# Reading a Charged Helical Surface: Changes in a Small Binder for DinB

Let me open with the chemical problem. This site is made mostly of helices, and its surface is crowded with charge. Acids sit close to bases, a histidine lies among them, and only a few greasy side chains offer something to pack against. A binder here has to pair its charges correctly, keep its own acids away from the target's, and still bury some apolar surface.

The target is the damage-inducible protein DinB from the Bacteroidota/Chlorobiota group, possibly one domain of it. The binder is a 69-residue minibinder.

Target sequence: MEKQLFIASRVREVLLNGHWIANTNYQEQLADISWEQAILKINNLNTIATLTYHINYYLKGLLAAFETGKLEINDKYSFDLPEITSKTDWDELRHDFIRNAERFADKIEQFDTEIFSQPFFDEKYGSYLRNMEGVIEHSYYHLGQIVLIKKIITQ

Starting binder sequence: MSIPERILEEYEEELRAFGAEMGMDEIDYDLMVLDLKNKLRNWLAELGGEDYSPGLEEFVEEFLEKYRN

In silico complex, binder last:
């Protein structure tokens, strides 16, 4: 299987439709979360809404970088969730996340396989392959946090 | 256009009628459509390249019935 197909399938697995690695994915975990649950703060943990925003921040930033050729992601803004005060606010964030996950996987699937050994915009960021693996790894890391928080709030 | 996308296009009128019946706003409707898209992706993978046409109507009907309940 060519790298673009394999990486796209791994992104889809964690974000949208897979059950093999984690027995779940973001779309499944977020589908039955109310907006009140999404913003429920447990001690010093990030909320489910904040974690959803955080992953979406990188998806949007990477999509923009693929379109413009400039990497303008800044980690210090990645947790700056705008206030959620309604079901509509949560549904908009969840919708944006799922659509960006679809767009991101589709974009990777369109890559030429040769891109994965190339520098990710600048040599200091490593290869495309390393960064796409990073997105998958980072997504699983926070999926674990979401699953755990969800278990706590639904007991 | 992918197979899931072609199926969604084929069923667009039925899906819109269902969404209206259920009182869905545009966000709820689009989320349902995206959920169907990904469930179709899984189902087509399980078929392993077999012809999906014979089972498609039943698959969509079962999906919508779960949304009704």
């Amino acid at each position: 299987m060519e790298k673009q197909l394999f990486i796209a399938s791994r992104v889809r697995e964690v974000l949208l439709n897979g059950h093999w690695i984690a027995n779940t994915n973001y779309q499944e975990q977020l589908a039955d979360i109310s907006w009140e649950q999404a913003i429920l703060k447990i001690n010093n943990l990030n909320t489910i809404a904040t974690l959803t925003y955080h992953i979406n921040y990188y998806l949007k930033g990477l999509l923009a970088a693929f379109e413009t050729g400039k990497l303008e992601i800044n980690d210090k803004y990645s947790f700056d969730l705008p206030e959620i005060t309604s079901k509509t606010d949560w549904d908009e964030l969840r919708h944006d996340f799922i659509r960006n996950a679809e767009r991101f996987a589709d974009k990777i699937e369109q890559f030429d396989t040769e891109i994965f050994s190339q520098p990710f915009f600048d040599e200091k960021y490593g290869s495309y392959l390393r960064n796409m693996e990073g997105v998958i790894e980072h997504s699983y890391y926070h999926l674990g946090q979401i699953v755990l928080i969800k278990k706590i709030i639904t007991q | 256009m992918s197979i899931p996308e072609r199926i969604l296009e084929e069923y667009e009128e039925e899906l819109r009628a269902f969404g209206a019946e259920m009182g869905m706003d545009e966000i709820d409707y689009d989320l349902m459509v995206l959920d169907l898209k990904n469930k179709l992706r899984n189902w087509l993978a399980e078929l392993g390249g077999e012809d999906y046409s014979p089972g498609l109507e039943e698959f969509v009907e079962e999906f919508l019935e779960k949304y009704r309940n």

Structures and outcomes alike were computed: each effect is a structure prediction model's score for the interface, and no experiment has confirmed any of them.

In the starting model, the binder's second helix did most of the work. Its Ile27, Leu31 and Leu34 packed along the target helix that runs from Asp91 to Glu102. Its Asp28 and Lys37 paired with target Lys87 and Glu102. Further along, binder Asn38, Arg41 and Asn42 reached target Arg12, Leu16, Asn17 and Glu102.

Each candidate was one or two changes made to the template, meaning the best design so far.

## p.Asp25Asn

The first candidate carried p.Asp25Asn, in the loop just before the binder's second helix. Applied to this binder, p.Asp25Asn was predicted to be beneficial for binding the target, and it became the template.

Neither Asp25 nor Asn25 held a steady contact with the target, so the contacts don't explain the gain. The change did remove a negative charge from a binder facing several target acids, which may have helped.

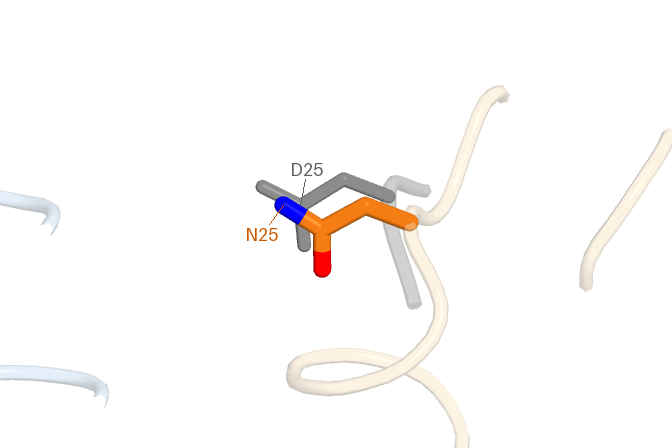
Close-up of p.Asp25Asn, with the old side chain in gray and the new one in orange; target residues are blue in these close-ups, but none is close enough to be drawn here. The close-ups each come from a single predicted structure, whose polar contacts are dashed; only those that persist from model to model count as bonds in the text.

## p.Ile27Thr/p.Asn38Thr

The next candidate carried two changes on the second helix, p.Ile27Thr and p.Asn38Thr. On the matter of this pair, binding was predicted to suffer badly, and the template stayed.

In the template, Ile27 packed on target Asp91, Glu92 and His95, while Asn38 packed on target Leu16 and Asn17 and hydrogen-bonded to Glu102. The model could place neither threonine with confidence. Threonine is smaller and more polar than isoleucine, a likely handicap at position 27, but this candidate can't divide the blame between the two changes.

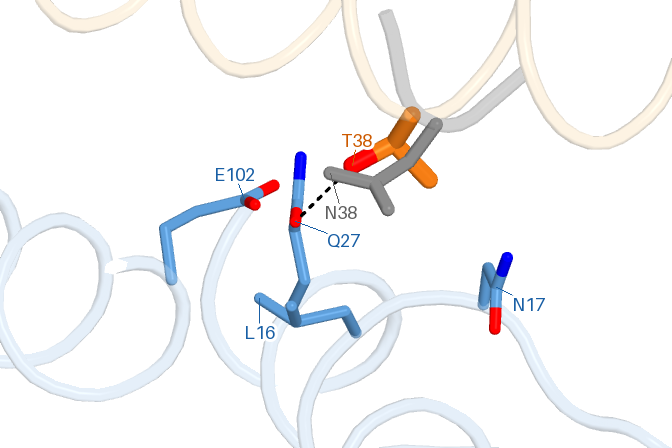
Close-up of p.Asn38Thr with target residues Leu16, Asn17, Gln27 and Glu102.

## p.Asn42Ala

Next came p.Asn42Ala, near the end of the second helix. Swapped into the template, the p.Asn42Ala change was predicted to impair binding to the target severely, so it was not kept.

The asparagine side chain had hydrogen-bonded to target Asn17, both to its side chain and to its backbone, and had packed against it. Alanine kept only a faint contact. Elsewhere, binder Lys37 gave up target Glu102 for Asp106, Arg41 also paired with Asp106, and Asp35 gained a hydrogen bond to Gln27. Those gains evidently didn't compensate. The probable reason is that alanine's side chain cannot hydrogen-bond.

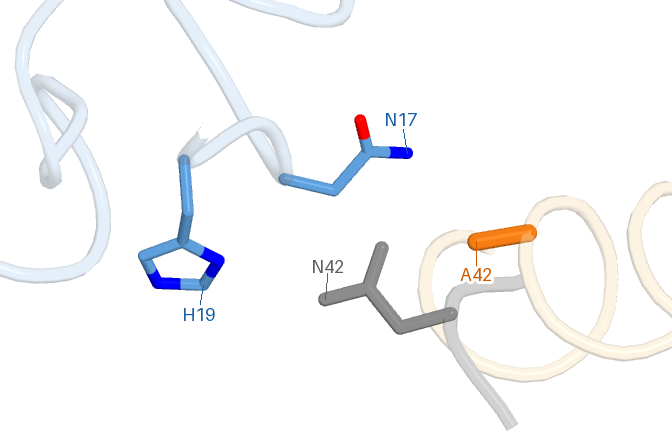
Close-up of p.Asn42Ala with target residues Asn17 and His19.

## p.Asn38Asp

This candidate carried p.Asn38Asp, in the middle of the contact surface. Applied to this binder, p.Asn38Asp was predicted to be strongly detrimental to binding the target, and the template was unchanged.

Asp38 still packed on target Asn17 and hydrogen-bonded to it. But it lost its contact with Leu16, and where Asn38 had hydrogen-bonded to Glu102, the new acid now sat near that acid. Two negative charges close together probably account for much of the loss. Binder Lys37 also shifted its pairing from Glu102 to Asp106.

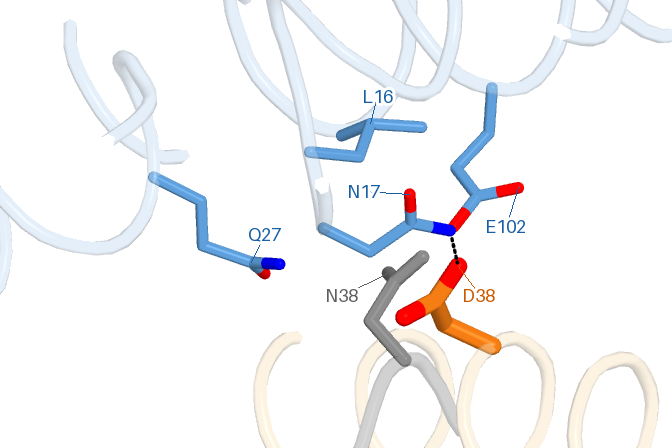
Close-up of p.Asn38Asp with target residues Leu16, Asn17, Gln27 and Glu102.

## p.Arg41Trp

Then p.Arg41Trp, one turn before the end of the contact surface. On the matter of p.Arg41Trp, binding was predicted to suffer heavily, and the change was dropped.

Arg41 did two things at once. It formed a salt bridge with target Glu102, and it packed on target Arg12 despite the matching charge. The model found no reliable position for the tryptophan. Trp is large and aromatic but carries no charge, so it could not replace the pairing with Glu102, which is a plausible cause.

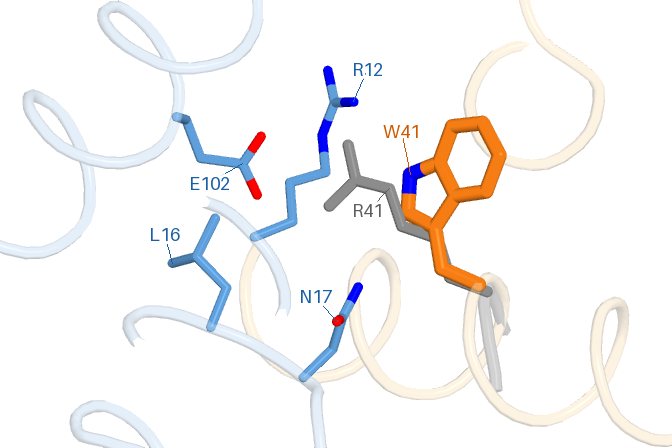
Close-up of p.Arg41Trp with target residues Arg12, Leu16, Asn17 and Glu102.

## p.Asn38Ile

Back to position 38, now with p.Asn38Ile. Swapped into the template, the p.Asn38Ile change was predicted to impair binding to the target, by a clear margin though not an extreme one. The template stayed.

Ile38 kept the packing on target Leu16 and Asn17 but lost the hydrogen bond to Glu102, as an apolar side chain must. Three contacts made by other binder residues went too: Ile27 packing on His95, Asp30 hydrogen-bonding to His95, and Asn42 hydrogen-bonding to the backbone of Asn17.

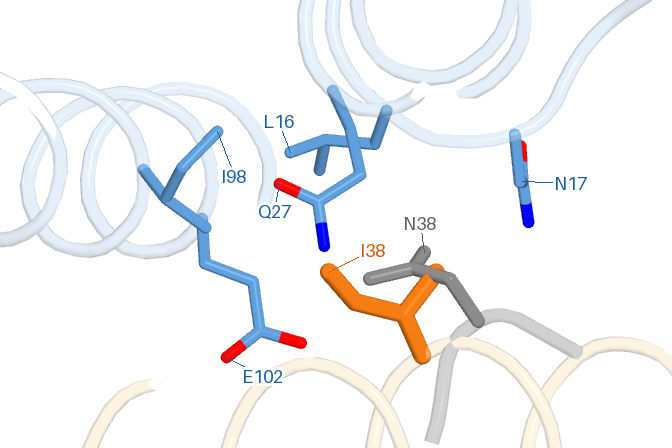
Close-up of p.Asn38Ile with target residues Leu16, Asn17, Gln27, Ile98 and Glu102.

## p.Asn42Asp

Position 42 returned with p.Asn42Asp. Applied to this binder, p.Asn42Asp was predicted to be detrimental to binding the target, again clearly but not extremely, and it was not carried forward.

Asp42 kept one hydrogen bond to target Asn17 but lost the packing and the bond to that residue's backbone. The backbone of binder Asn38 picked up a hydrogen bond to Asn17, while Leu31 and Leu34 lost packing on Arg94 and Ile98. Aspartate is close to asparagine in size, so the added negative charge is the likelier culprit.

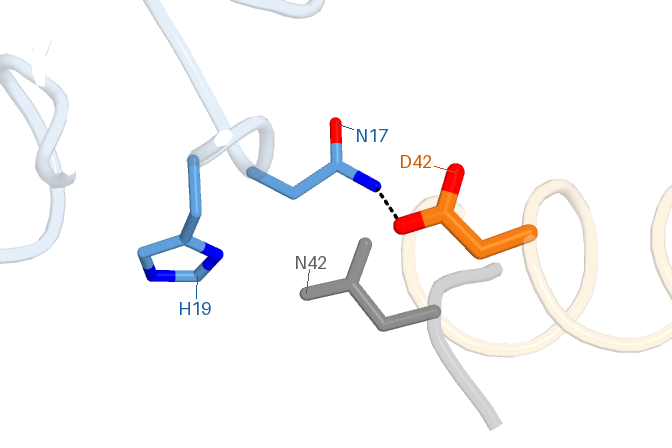
Close-up of p.Asn42Asp with target residues Asn17 and His19.

## p.Ile27Ser

Here position 27 changed alone, as p.Ile27Ser. On the matter of p.Ile27Ser, binding was predicted to suffer greatly, and the template held.

The isoleucine's packing on target Asp91, Glu92 and His95 had no dependable successor. Serine is small and polar, so it probably left too little apolar surface there.

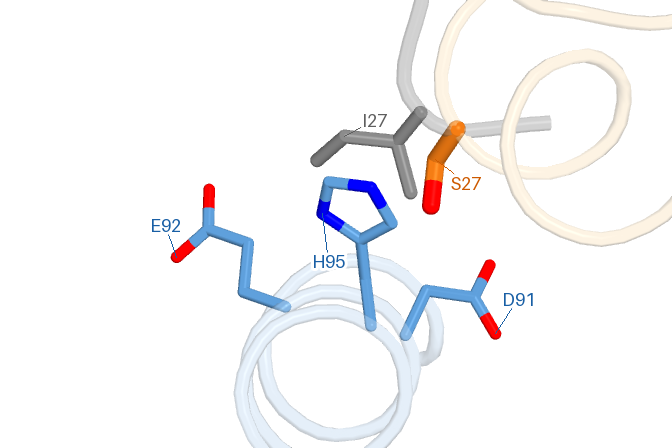
Close-up of p.Ile27Ser with target residues Asp91, Glu92 and His95.

## p.Leu34Met

Next, p.Leu34Met, at the center of the second helix. Swapped into the template, the p.Leu34Met change was predicted not to alter binding to the target appreciably. The template was kept.

Leu34 had packed on target Ile98 and Glu102; Met34 packed on Ile98 and Arg99. Both side chains are apolar and similar in bulk, which probably explains the tie.

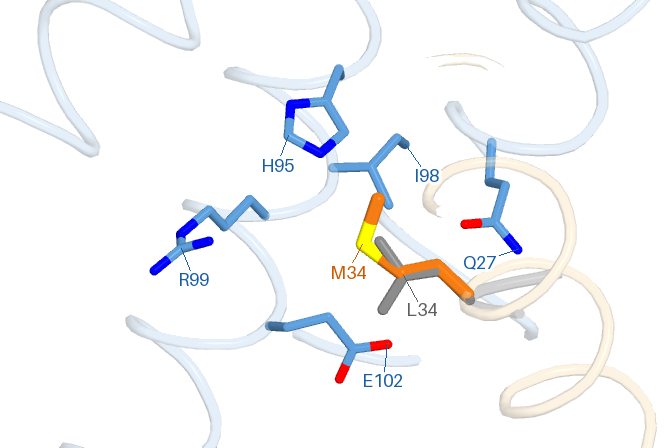
Close-up of p.Leu34Met with target residues Gln27, His95, Ile98, Arg99 and Glu102.

## p.Leu34Ile/p.Arg41Asn

Another pair followed, p.Leu34Ile and p.Arg41Asn. Applied to this binder, the pair was predicted to be strongly detrimental to binding the target, and the template remained.

Neither new side chain was placed with confidence. Asparagine lacks the charge that let Arg41 pair with target Glu102, a likely contributor, but the share owed to isoleucine at 34 is unknown.

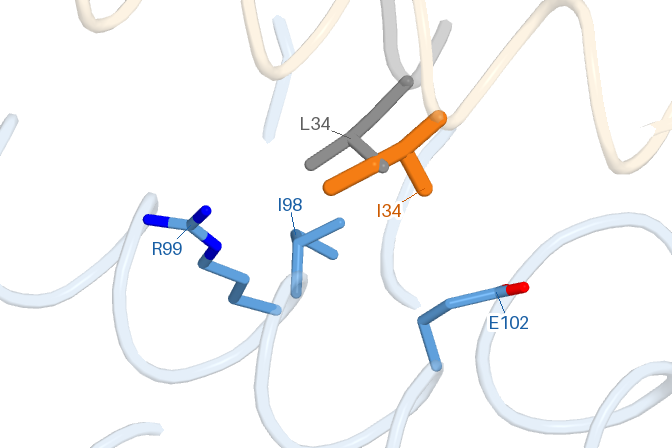
Close-up of p.Leu34Ile with target residues Ile98, Arg99 and Glu102.

## p.Ile27Gln

The next candidate carried p.Ile27Gln. On the matter of p.Ile27Gln, binding was predicted to suffer sharply, and the change was left behind.

Glutamine is longer than serine, yet the model still gave it no trustworthy position against target Asp91, Glu92 and His95. Its polarity is the probable problem.

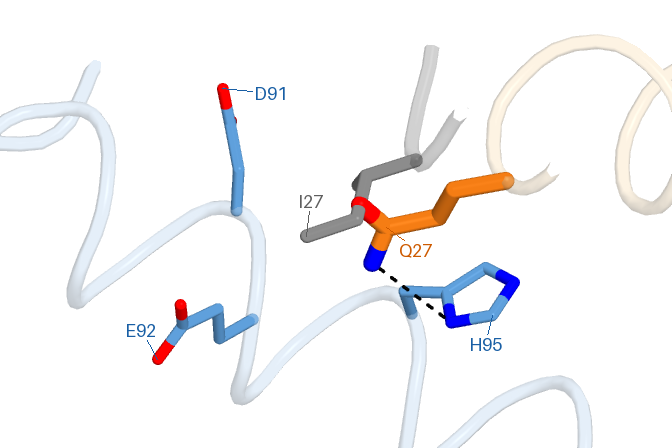
Close-up of p.Ile27Gln with target residues Asp91, Glu92 and His95.

## p.Leu31Gln

One turn along came p.Leu31Gln. Swapped into the template, the p.Leu31Gln change was predicted to impair binding to the target severely, and the template stood.

Leu31 had packed on target Arg94 and His95, and that contact was not reliably replaced. As at position 27, exchanging an apolar side chain for a polar one likely cost the packing.

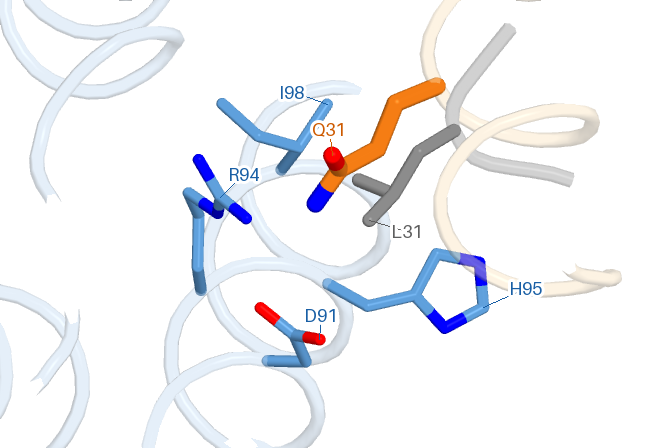
Close-up of p.Leu31Gln with target residues Asp91, Arg94, His95 and Ile98.

## p.Leu34Thr/p.Arg41Tyr

Positions 34 and 41 changed together again, as p.Leu34Thr and p.Arg41Tyr. Applied to this binder, the pair was predicted to be highly detrimental to binding the target, so the template carried on.

Both new residues lacked a confident placement. Threonine is smaller and more polar than leucine, and tyrosine lacks arginine's positive charge. Either could have hurt, and the pair cannot tell us which did.

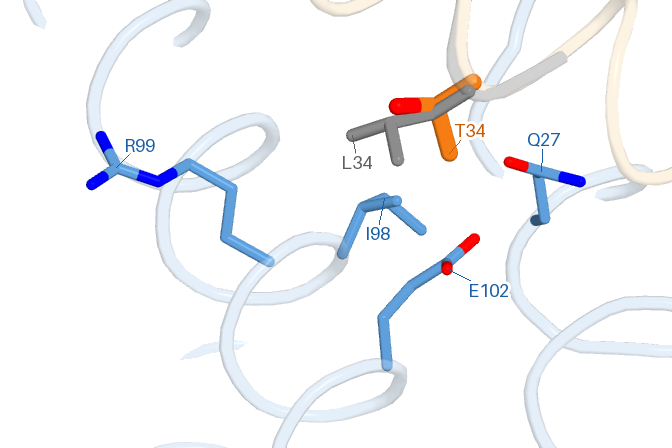
Close-up of p.Leu34Thr with target residues Gln27, Ile98, Arg99 and Glu102.

## p.Arg41Val

This candidate changed position 41 by itself, as p.Arg41Val. On the matter of p.Arg41Val, binding was predicted to suffer drastically, and the template was retained.

Valine had no confident placement near target Arg12 or Glu102. Like tryptophan, it is uncharged, which fits the idea that the positive charge matters here.

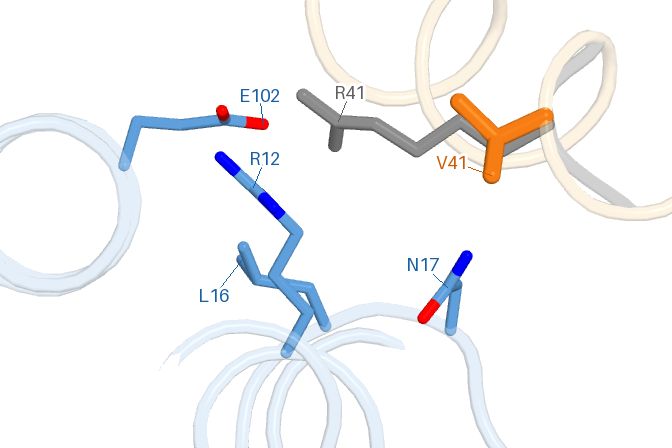
Close-up of p.Arg41Val, laid onto the earlier design's pose, with target residues Arg12, Leu16, Asn17 and Glu102.

## p.Ile27Leu

Now a conservative change, p.Ile27Leu. Swapped into the template, the p.Ile27Leu change was predicted to impair binding to the target severely, and it was not adopted.

Leu27 packed on the same three target residues as Ile27: Asp91, Glu92 and His95. The contacts therefore don't explain the loss. The two side chains differ in shape, so fit may matter, but that is only a guess.

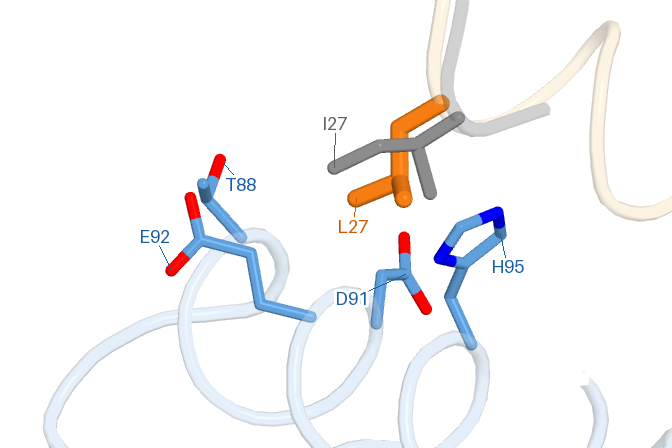
Close-up of p.Ile27Leu with target residues Thr88, Asp91, Glu92 and His95.

## p.Asp28Glu

Next door was p.Asp28Glu. Applied to this binder, p.Asp28Glu was predicted to be highly beneficial for binding the target, and it became the new template.

In the previous template, Asp28 sat near target Asp91, with no salt bridge to show for it. Glu28 was still near Asp91, but it formed a salt bridge with target Lys87. Glutamate carries the same charge on a longer side chain, and that extra reach probably made the pairing possible.

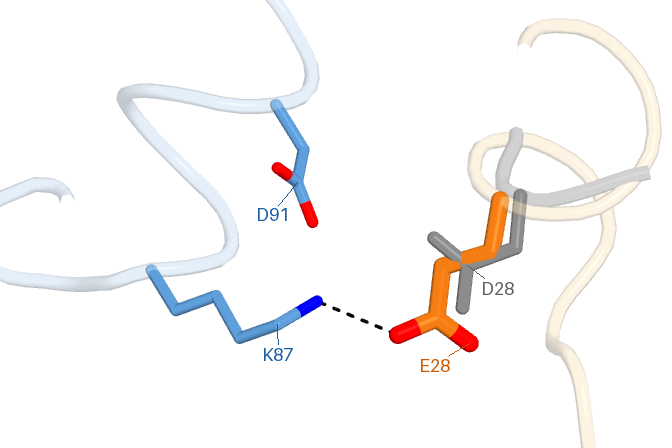
Close-up of p.Asp28Glu with target residues Lys87 and Asp91.

## p.Leu34His/p.Asn42Ala

This candidate combined p.Leu34His with p.Asn42Ala, on the template that now held Glu28. On the matter of this pair, binding was predicted to improve clearly, and both changes were carried forward.

His34 kept the packing on target Ile98 and Glu102 and added a hydrogen bond to Glu102, a plausible source of the gain. Ala42 packed on Asn17 but lost both of the asparagine's hydrogen bonds, while the backbone of binder Asn38 gained one to Asn17. Alanine at 42 had fared badly alone in the earlier template. Neither change was tested singly in this one, so the credit stays with the pair.

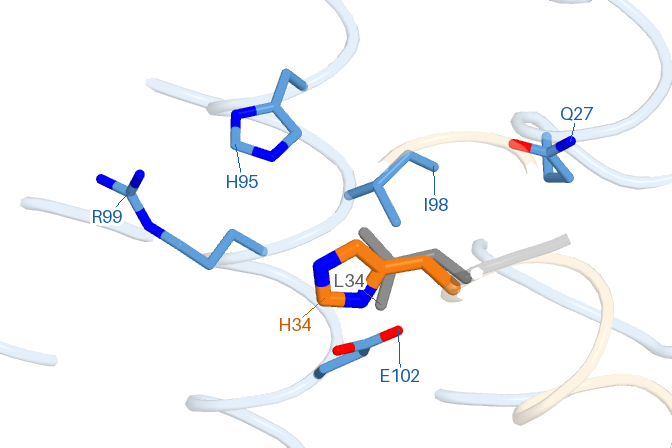
Close-up of p.Leu34His with target residues Gln27, His95, Ile98, Arg99 and Glu102.

## The overall best

That last candidate was the best of the series, predicted to bind far better than the starting design. It carried Asn25, Glu28, His34 and Ala42.

Final binder sequence: MSIPERILEEYEEELRAFGAEMGMNEIEYDLMVHDLKNKLRAWLAELGGEDYSPGLEEFVEEFLEKYRN

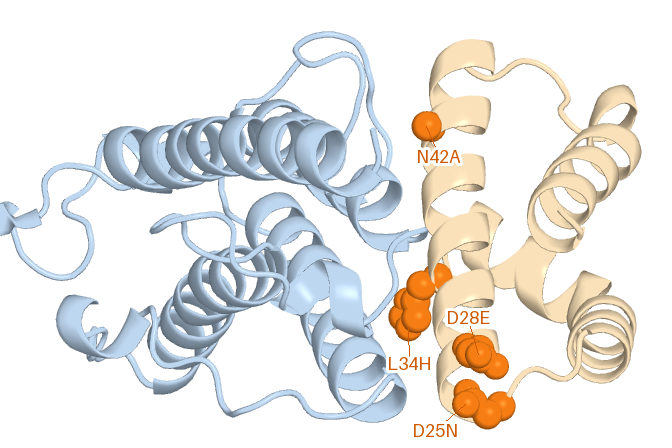
The whole final complex, with the target in pale blue, the binder in pale orange, and the side chains that differ from the start shown as orange spheres.

## What this target wants from a binder

The predictions favored a second helix with an apolar face and well-placed charges.

Position 27 wanted isoleucine: serine, glutamine and even leucine each fell far behind. Position 31 favored leucine over glutamine, the only alternative tried. Position 34 accepted leucine or methionine about equally, and histidine did well there alongside Ala42. Isoleucine and threonine at 34 appeared only in losing pairs with changes at 41, so they remain unjudged.

For charge, position 28 favored a glutamate long enough to reach target Lys87. Position 41 favored arginine; tryptophan and valine both failed alone. Binder Lys37 paired with target Glu102 in the final model, though it was never varied.

Position 38 favored asparagine, which could both pack and hydrogen-bond. Position 42 depended on its surroundings: asparagine beat alanine and aspartate in the earlier template, yet alanine belonged to the winning pair later.

What to avoid, on these predictions, is a polar side chain at 27 or 31, an uncharged one at 41, and a new acid at 38, near target Glu102.